The target was peptide methionine sulfoxide reductase MsrA, from Ureaplasma diversum.

Target sequence: MIKKIYLAAGCFWGVQKYFDSIDGIVSSNVGYAQGNVANPSYQQVCTGNTNHTETIEIEYDDQIIDLVTILDHYFHITDPFSLNQQGHDIGTQYRSGIYYLDSEQETIVKDYVANLQQQVNRKIVVETLPFSCFYLAEEYHQKYLNKNPTGYCHFNVNAKLNSFKK

Starting minibinder: GMKIKLKVPREDVEKVLKVVEEKFKGKDVIIEVFAPEDLDGKYFWANVEVDGMMYHMIFDAETGEELASKKRRLN

Here is the predicted structure of the unmutated complex.
Amino acid sequence: MIKKIYLAAGCFWGVQKYFDSIDGIVSSNVGYAQGNVANPSYQQVCTGNTNHTETIEIEYDDQIIDLVTILDHYFHITDPFSLNQQGHDIGTQYRSGIYYLDSEQETIVKDYVANLQQQVNRKIVVETLPFSCFYLAEEYHQKYLNKNPTGYCHFNVNAKLNSFKK
Amino acid sequence: GMKIKLKVPREDVEKVLKVVEEKFKGKDVIIEVFAPEDLDGKYFWANVEVDGMMYHMIFDAETGEELASKKRRLN
């Protein structure tokens, strides 16, 4: 079955490139999520006044990849202790979040984060919230690193989770 | 001064070059400008190196307006 989830992990240029490379990810879109302004522009989101995050919408085939594995990838590329910043990107739009769509996803996400929290001494600041809204970002943000391979990415997009893959 | 590398005709990016020149006035700039073919020439991308920083910028091709920018330190 094709399922959907929304993930915020900093600048969505690198996040999209990373997830598009993973088997079982059927499609992705980048946009703005969880804020209080409908159809915001990139410039509006950058003000910090909309409460939107830069977010990836992913569709995955649950016969190929499960949500736990998606969360393994998410935490591979996300600093879970960094509030309102990932890499060089500072602002509430760069806060980390996992936005679930139903109670099955909620249980998996919250159990995952609770287990991770028991393994570390620092507070995990990744928000885990029910999905509320997503607005597609401007077309020039979609597939940015495919169009500009030497472009900005706040993490090493080529560092695969190979040492922990099944 | 500006060292310019273009993957698009210079006459198409004069507005972009003016915006970058003004933004980094008085500094040594290395700039590469290009356009993805799948967006029908509506935008220009620029990689702009100045003062040990790399700026990854997106411009409106018609107006030359800066639409987006992210930056990182080069070392």

Every structure and outcome here reflects how a computer model saw the interface, and none was measured in a lab.

## I58L

The predicted binding call for I58L was a large loss. In the starting design, our working design for now, I58 sat on the binder's fourth strand against three target aromatics, W13, Y140 and Y144. With leucine, the binder could not be placed reliably. Leucine has the same atoms but branches farther from the backbone, so shape probably mattered here.

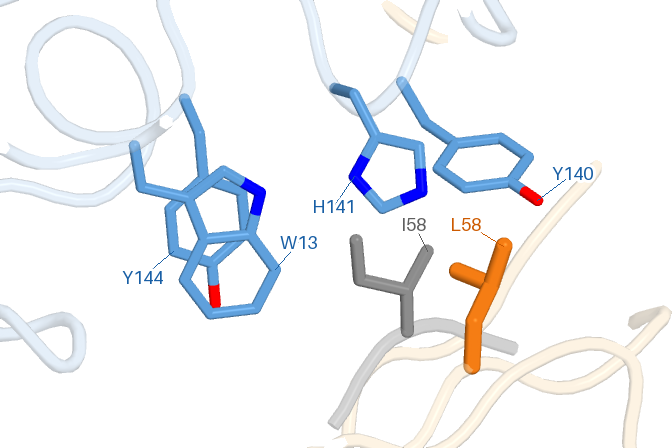
I58L with target residues W13, Y140, H141 and Y144, showing the old side chain in gray, the new one in orange and the target's residues in blue. In every panel, a dashed line is a polar contact in that particular model; the description keeps to bonds found in a majority of the models.

## E66A

E66A, in a binder loop, was a probable impairment to predicted binding. The glutamate had only grazed the target's Q43, yet removing its charge left the variant's position uncertain. So faint a contact did not explain the result, and E66 stayed.

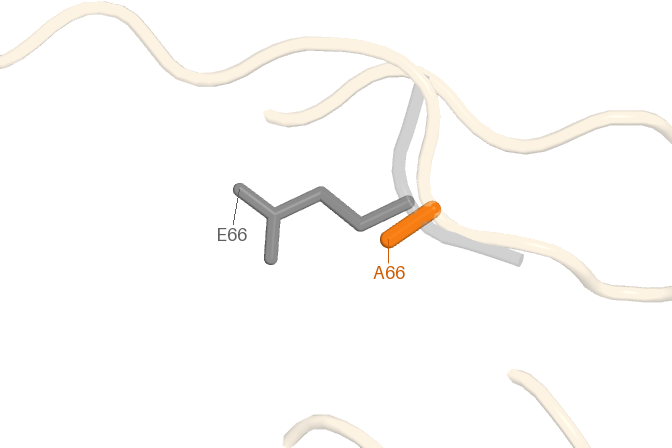
E66A, with the variant laid onto the earlier design's pose and no target residue near enough to draw.

## R72S

On a quick pass, R72S seemed binding-neutral in the model. On the fifth strand, arginine had rested against the target's Y152. Serine touched both Y152 and H88, and the backbone of binder S69 gained a hydrogen bond to target Y42. A long, charged side chain appeared unnecessary here, but with no advantage, the mutation was not kept.

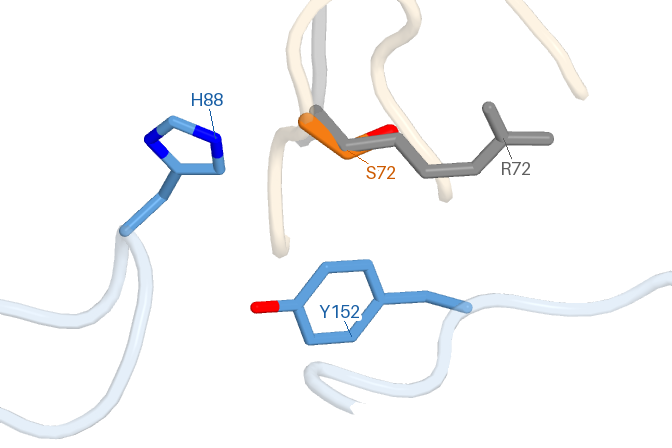
R72S with target residues H88 and Y152.

## I58M

For I58M, the computed call was a loss. Isoleucine's fit against target W13, Y140 and Y144 again gave way to an uncertain complex. Methionine is hydrophobic but unbranched and flexible. Together with leucine, it suggested that this aromatic patch preferred isoleucine's compact shape, whose branch near the backbone also suits a strand.

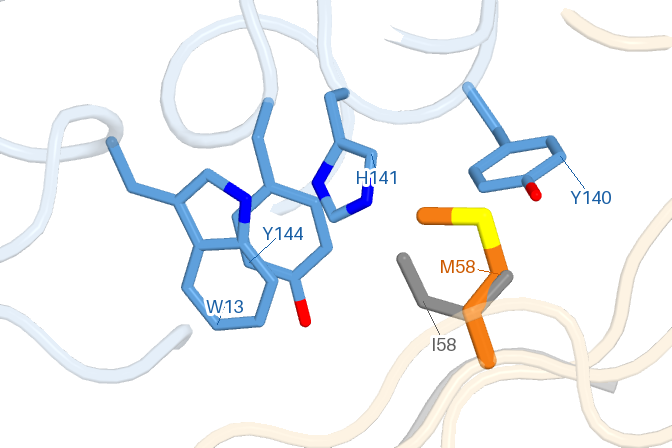
I58M with target residues W13, Y140, H141 and Y144.

## K70Y

K70Y was predicted to impair binding severely. From the fifth strand, lysine had lain along target C11, W13 and Y152, formed a salt bridge with E54 and hydrogen-bonded to Y94. Tyrosine produced no dependable arrangement. A broad, neutral ring probably could not replace a slender chain that delivered a positive charge to those polar partners.

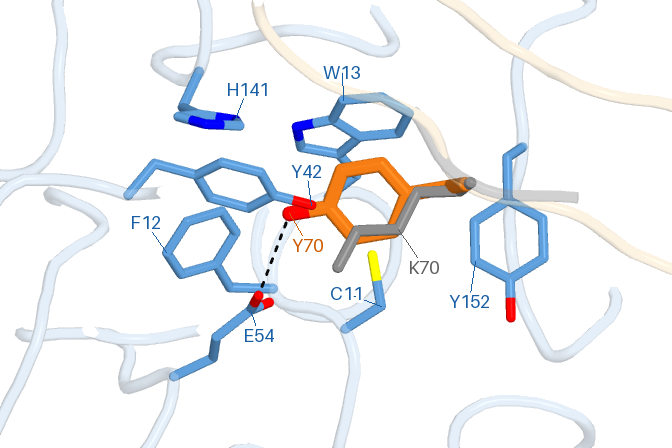
K70Y with target residues C11, F12, W13, Y42, E54, H141 and Y152.

## Y43N

At first look, Y43N seemed to hurt modelled binding. The binder's Y43, on the third strand, had hydrogen-bonded to target E139 while leaning on both E139 and Y140. The variant found no clear place on the target. Asparagine can donate a hydrogen bond, but it likely lacked the ring's reach and packing surface.

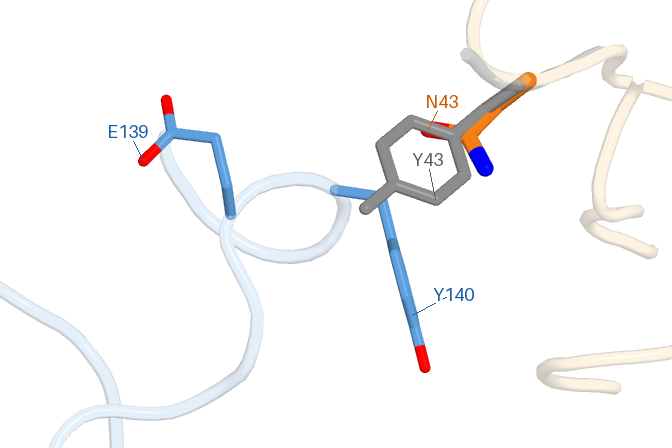
Y43N with target residues E139 and Y140.

## K71Y

The predicted call for K71Y was no change. This fifth-strand lysine had only brushed target H88 and Y152. Tyrosine brushed those and D89, just as lightly. The side chain seemed too peripheral for its chemistry to count for much, and the working design kept lysine.

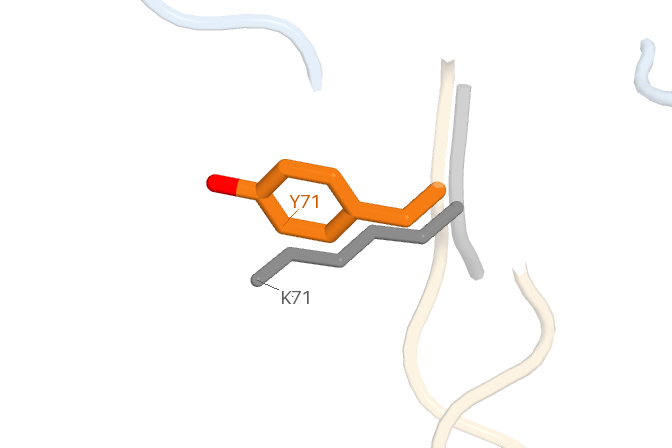
K71Y, with no target residue close enough to draw.

## K71P

K71P came out as a probable impairment in the prediction. Proline had no lasting contact with the target, and two other contacts vanished: binder K70 against target Y152, and binder L39 against target E139. Since tyrosine had been tolerated, the trouble probably lay in the backbone. Proline lacks an amide hydrogen and can distort a strand, here right beside the well-connected K70.

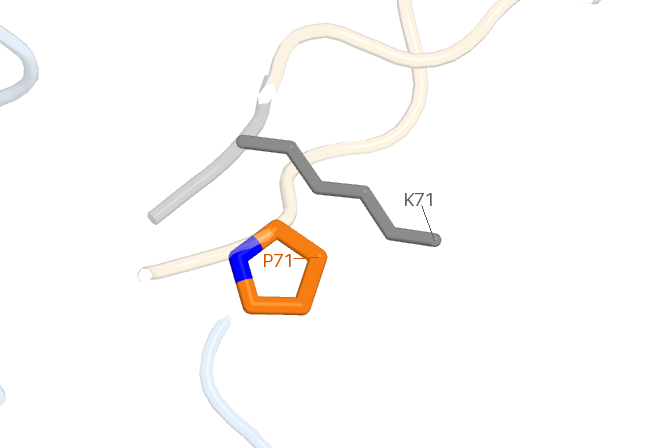
K71P, with no target residue within drawing distance.

## Y43Q

A quick read of Y43Q suggested that it badly hurt predicted binding. Tyrosine's hold on target E139 and Y140 was replaced by a complex the model could not settle. Glutamine is longer than asparagine, but the extra length brought no rescue. Both results pointed to a need for the ring as well as a hydrogen-bond donor.

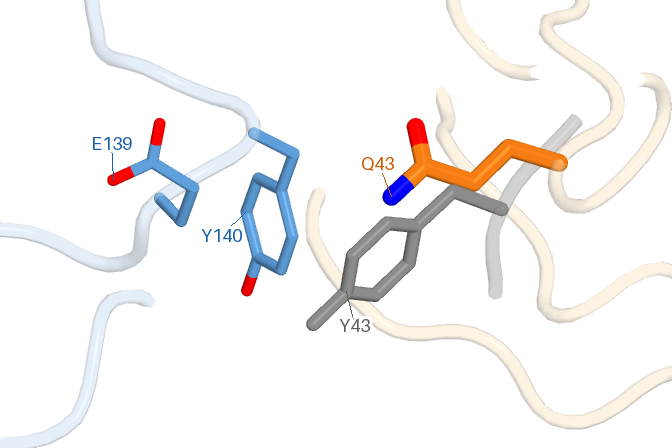
Y43Q with target residues E139 and Y140.

## H56F

The computed binding call for H56F was a large gain. On the fourth strand, histidine had lain against target G151 and Y152 and hydrogen-bonded to the Y152 backbone. Phenylalanine gave up that bond but kept the packing. Elsewhere, binder L39 reached target K147, and the backbone of binder S69 bonded to target Y42.

A larger, nonpolar ring probably suited this surface of glycine and tyrosine well enough to outweigh the lost bond. This variant became the working design.

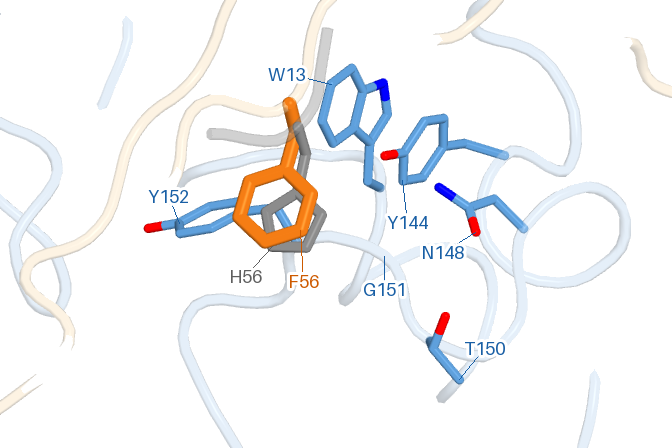
H56F with target residues W13, Y144, N148, T150, G151 and Y152.

## W45Y

W45Y, added to H56F, was a probable large improvement in predicted binding. This third-strand tryptophan had been nestled against target Y144, K147 and N148. Tyrosine kept all three and added a hydrogen bond to the backbone of Y140. Binder F56 also reached target W13, while binder D38 lost its packing and salt bridge with target K147.

The smaller ring apparently covered the same patch while placing a hydroxyl where the target could use it. The working design now carried both mutations.

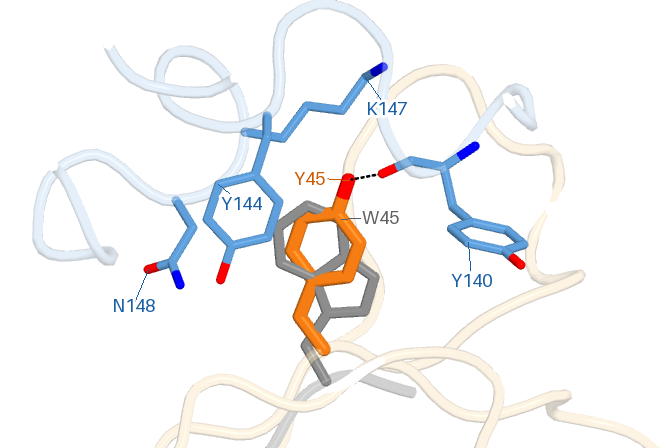
W45Y with target residues Y140, Y144, K147 and N148.

## A68Y

On a first pass, A68Y seemed to hurt computed binding a great deal. Alanine, on the fifth strand, had tucked its methyl group against the target's Y42. With tyrosine, the model had no firm answer for where the binder sat. The surfaces probably came too close here to admit a ring.

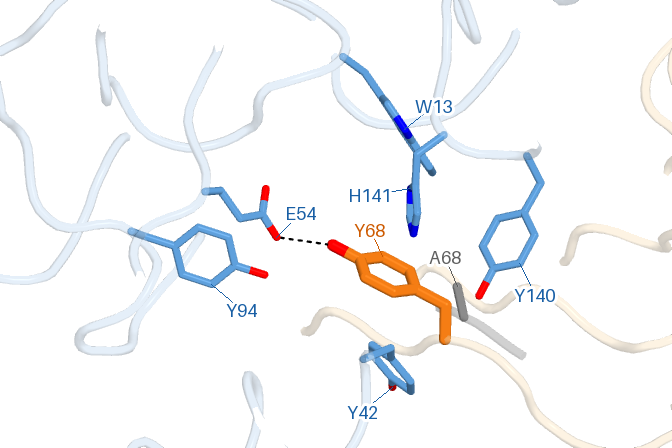
A68Y with target residues W13, Y42, E54, Y94, Y140 and H141.

## L39R

For L39R, the predicted call was a loss. From a binder loop, leucine had covered target E139, Y140 and K147. Arginine kept only E139, hydrogen-bonded to the Q142 backbone and brought its positive charge close to that of K147. Binder Y45 also lost touch with target N148.

K147 did gain a hydrogen bond from the backbone of binder E37 and a salt bridge with binder D38. Those apparently could not offset the repulsion and lost packing, so leucine stayed.

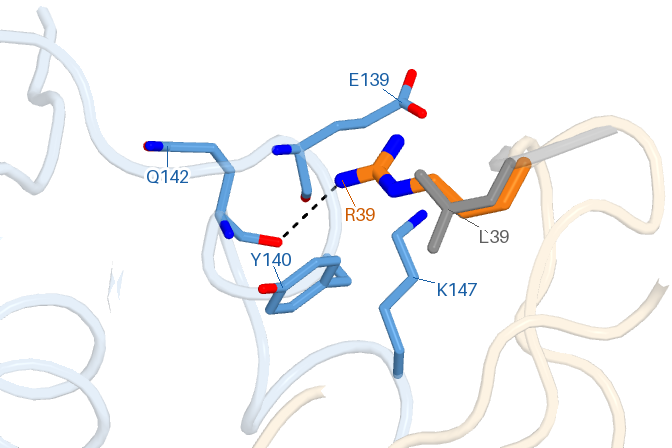
L39R with target residues E139, Y140, Q142 and K147.

## L67Q

L67Q, on the fifth strand, was a probable impairment to modelled binding. Like leucine, glutamine bonded through its backbone to target Q43 and rested on Y140. The differences lay elsewhere: binder Y43 lost its hydrogen bond to target E139, and target K147 traded binder L39 for packing and a salt bridge with binder D38. A polar amide may have been a poorer neighbour for the Y140 ring, unsettling nearby contacts.

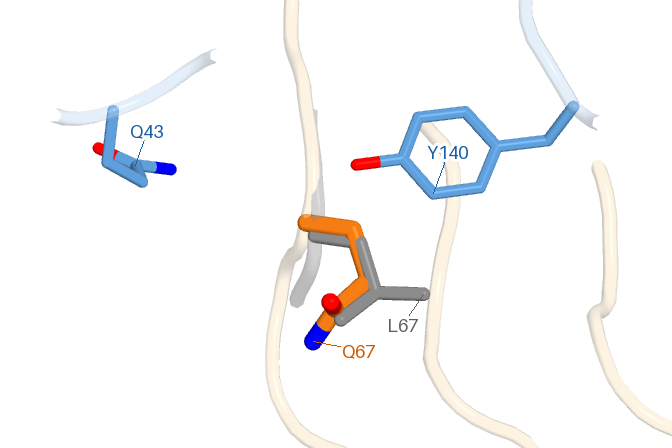
L67Q with target residues Q43 and Y140.

## Y45F

At a glance, Y45F seemed to weaken predicted binding sharply. Phenylalanine still lay against target Y144, K147 and N148, and against Y140 too, but the hydrogen bond to the Y140 backbone was gone. The salt bridge from binder D38 to target K147 returned without saving the variant. Because this mutation removed only the hydroxyl, it supported the idea that this group underlay tyrosine's advantage over tryptophan.

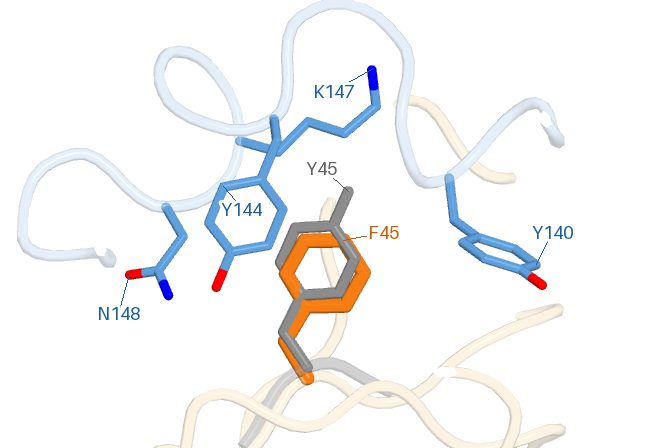
Y45F with target residues Y140, Y144, K147 and N148.

## F56A

The modelled binding call for F56A was a large loss. Alanine still touched target W13 and Y152, but no longer G151, which met binder M54 instead. Binder Y45 gained packing against target Y140, and binder N47 a hydrogen bond to target T150. Even so, a methyl group probably left too much of the ring's space empty. Taken with histidine, this suggested that the position wanted both bulk and nonpolar character.

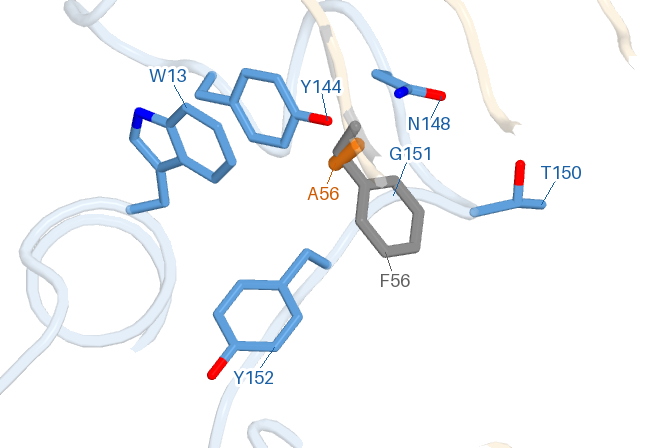
F56A with target residues W13, Y144, N148, T150, G151 and Y152.

## R72K

R72K was a probable wash for predicted binding. Arginine had by now been touching target H88 and Y152, and lysine kept only Y152. Binder D38 regained its salt bridge with target K147, binder Y45 packed against target Y140, and binder F56 slipped off target W13. As with serine, the position seemed forgiving, and arginine remained.

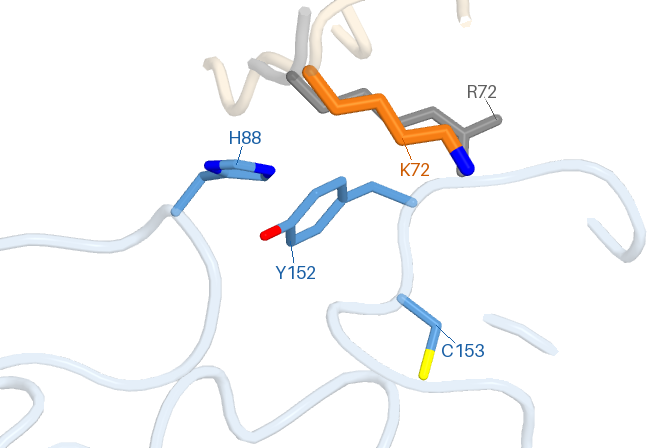
R72K with target residues H88, Y152 and C153.

## L39G

A quick pass on L39G suggested heavy damage to computed binding. Glycine kept none of leucine's steady contacts with target E139, Y140 and K147. E139 also lost its salt bridge with binder K42 and its hydrogen bond with binder Y43. Together with arginine, this suggested that a sizeable nonpolar side chain belonged here, perhaps steadying the loop as well as covering the target.

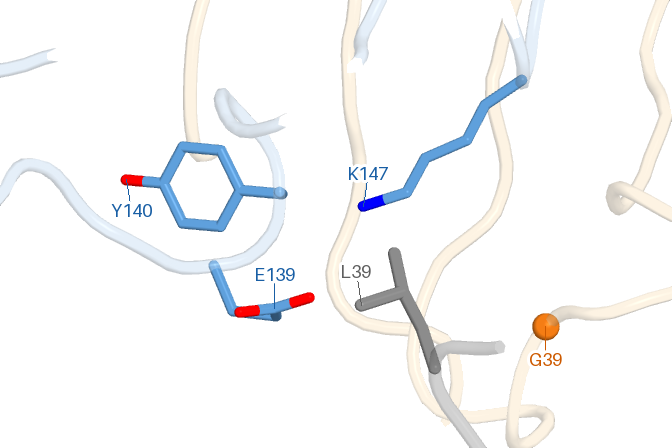
L39G with target residues E139, Y140 and K147.

## What the target wanted

The best design carried H56F and W45Y. It was predicted to bind far better than the starting design, with a confidently modelled interface.

Final sequence: GMKIKLKVPREDVEKVLKVVEEKFKGKDVIIEVFAPEDLDGKYFYANVEVDGMMYFMIFDAETGEELASKKRRLN

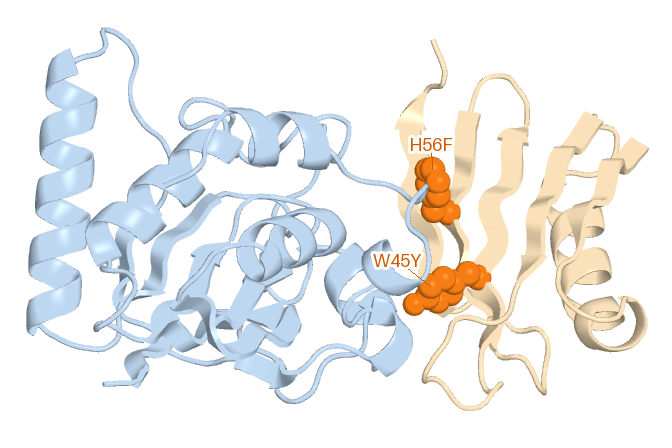
The whole final complex, with the target in pale blue, the binder in pale orange and the side chains that differ from the start as orange spheres.

The predictions favored closely fitted nonpolar side chains against the target's aromatics. On the binder, that meant phenylalanine at 56 against target W13, G151 and Y152, isoleucine at 58 and leucines at 39 and 67 around target Y140, and a small alanine at 68 against target Y42.

They also favored well-placed polar tips on side chains that packed too: binder Y45 to the backbone of target Y140, binder Y43 to target E139, and binder K70 to target E54 and Y94. Binder positions 71 and 72 allowed more freedom, while E66 was worth keeping for reasons the contacts did not reveal.

The predictions argued against losing the rings at binder positions 43 and 56 or the hydroxyl at 45, reshaping 58, enlarging 68, putting tyrosine at 70 or proline at 71, and replacing the leucines at 39 and 67 with polar or tiny residues. Extra polar contacts alone were a poor guide, since the salt bridge from binder D38 to target K147 reappeared in several weaker variants and was absent from the best.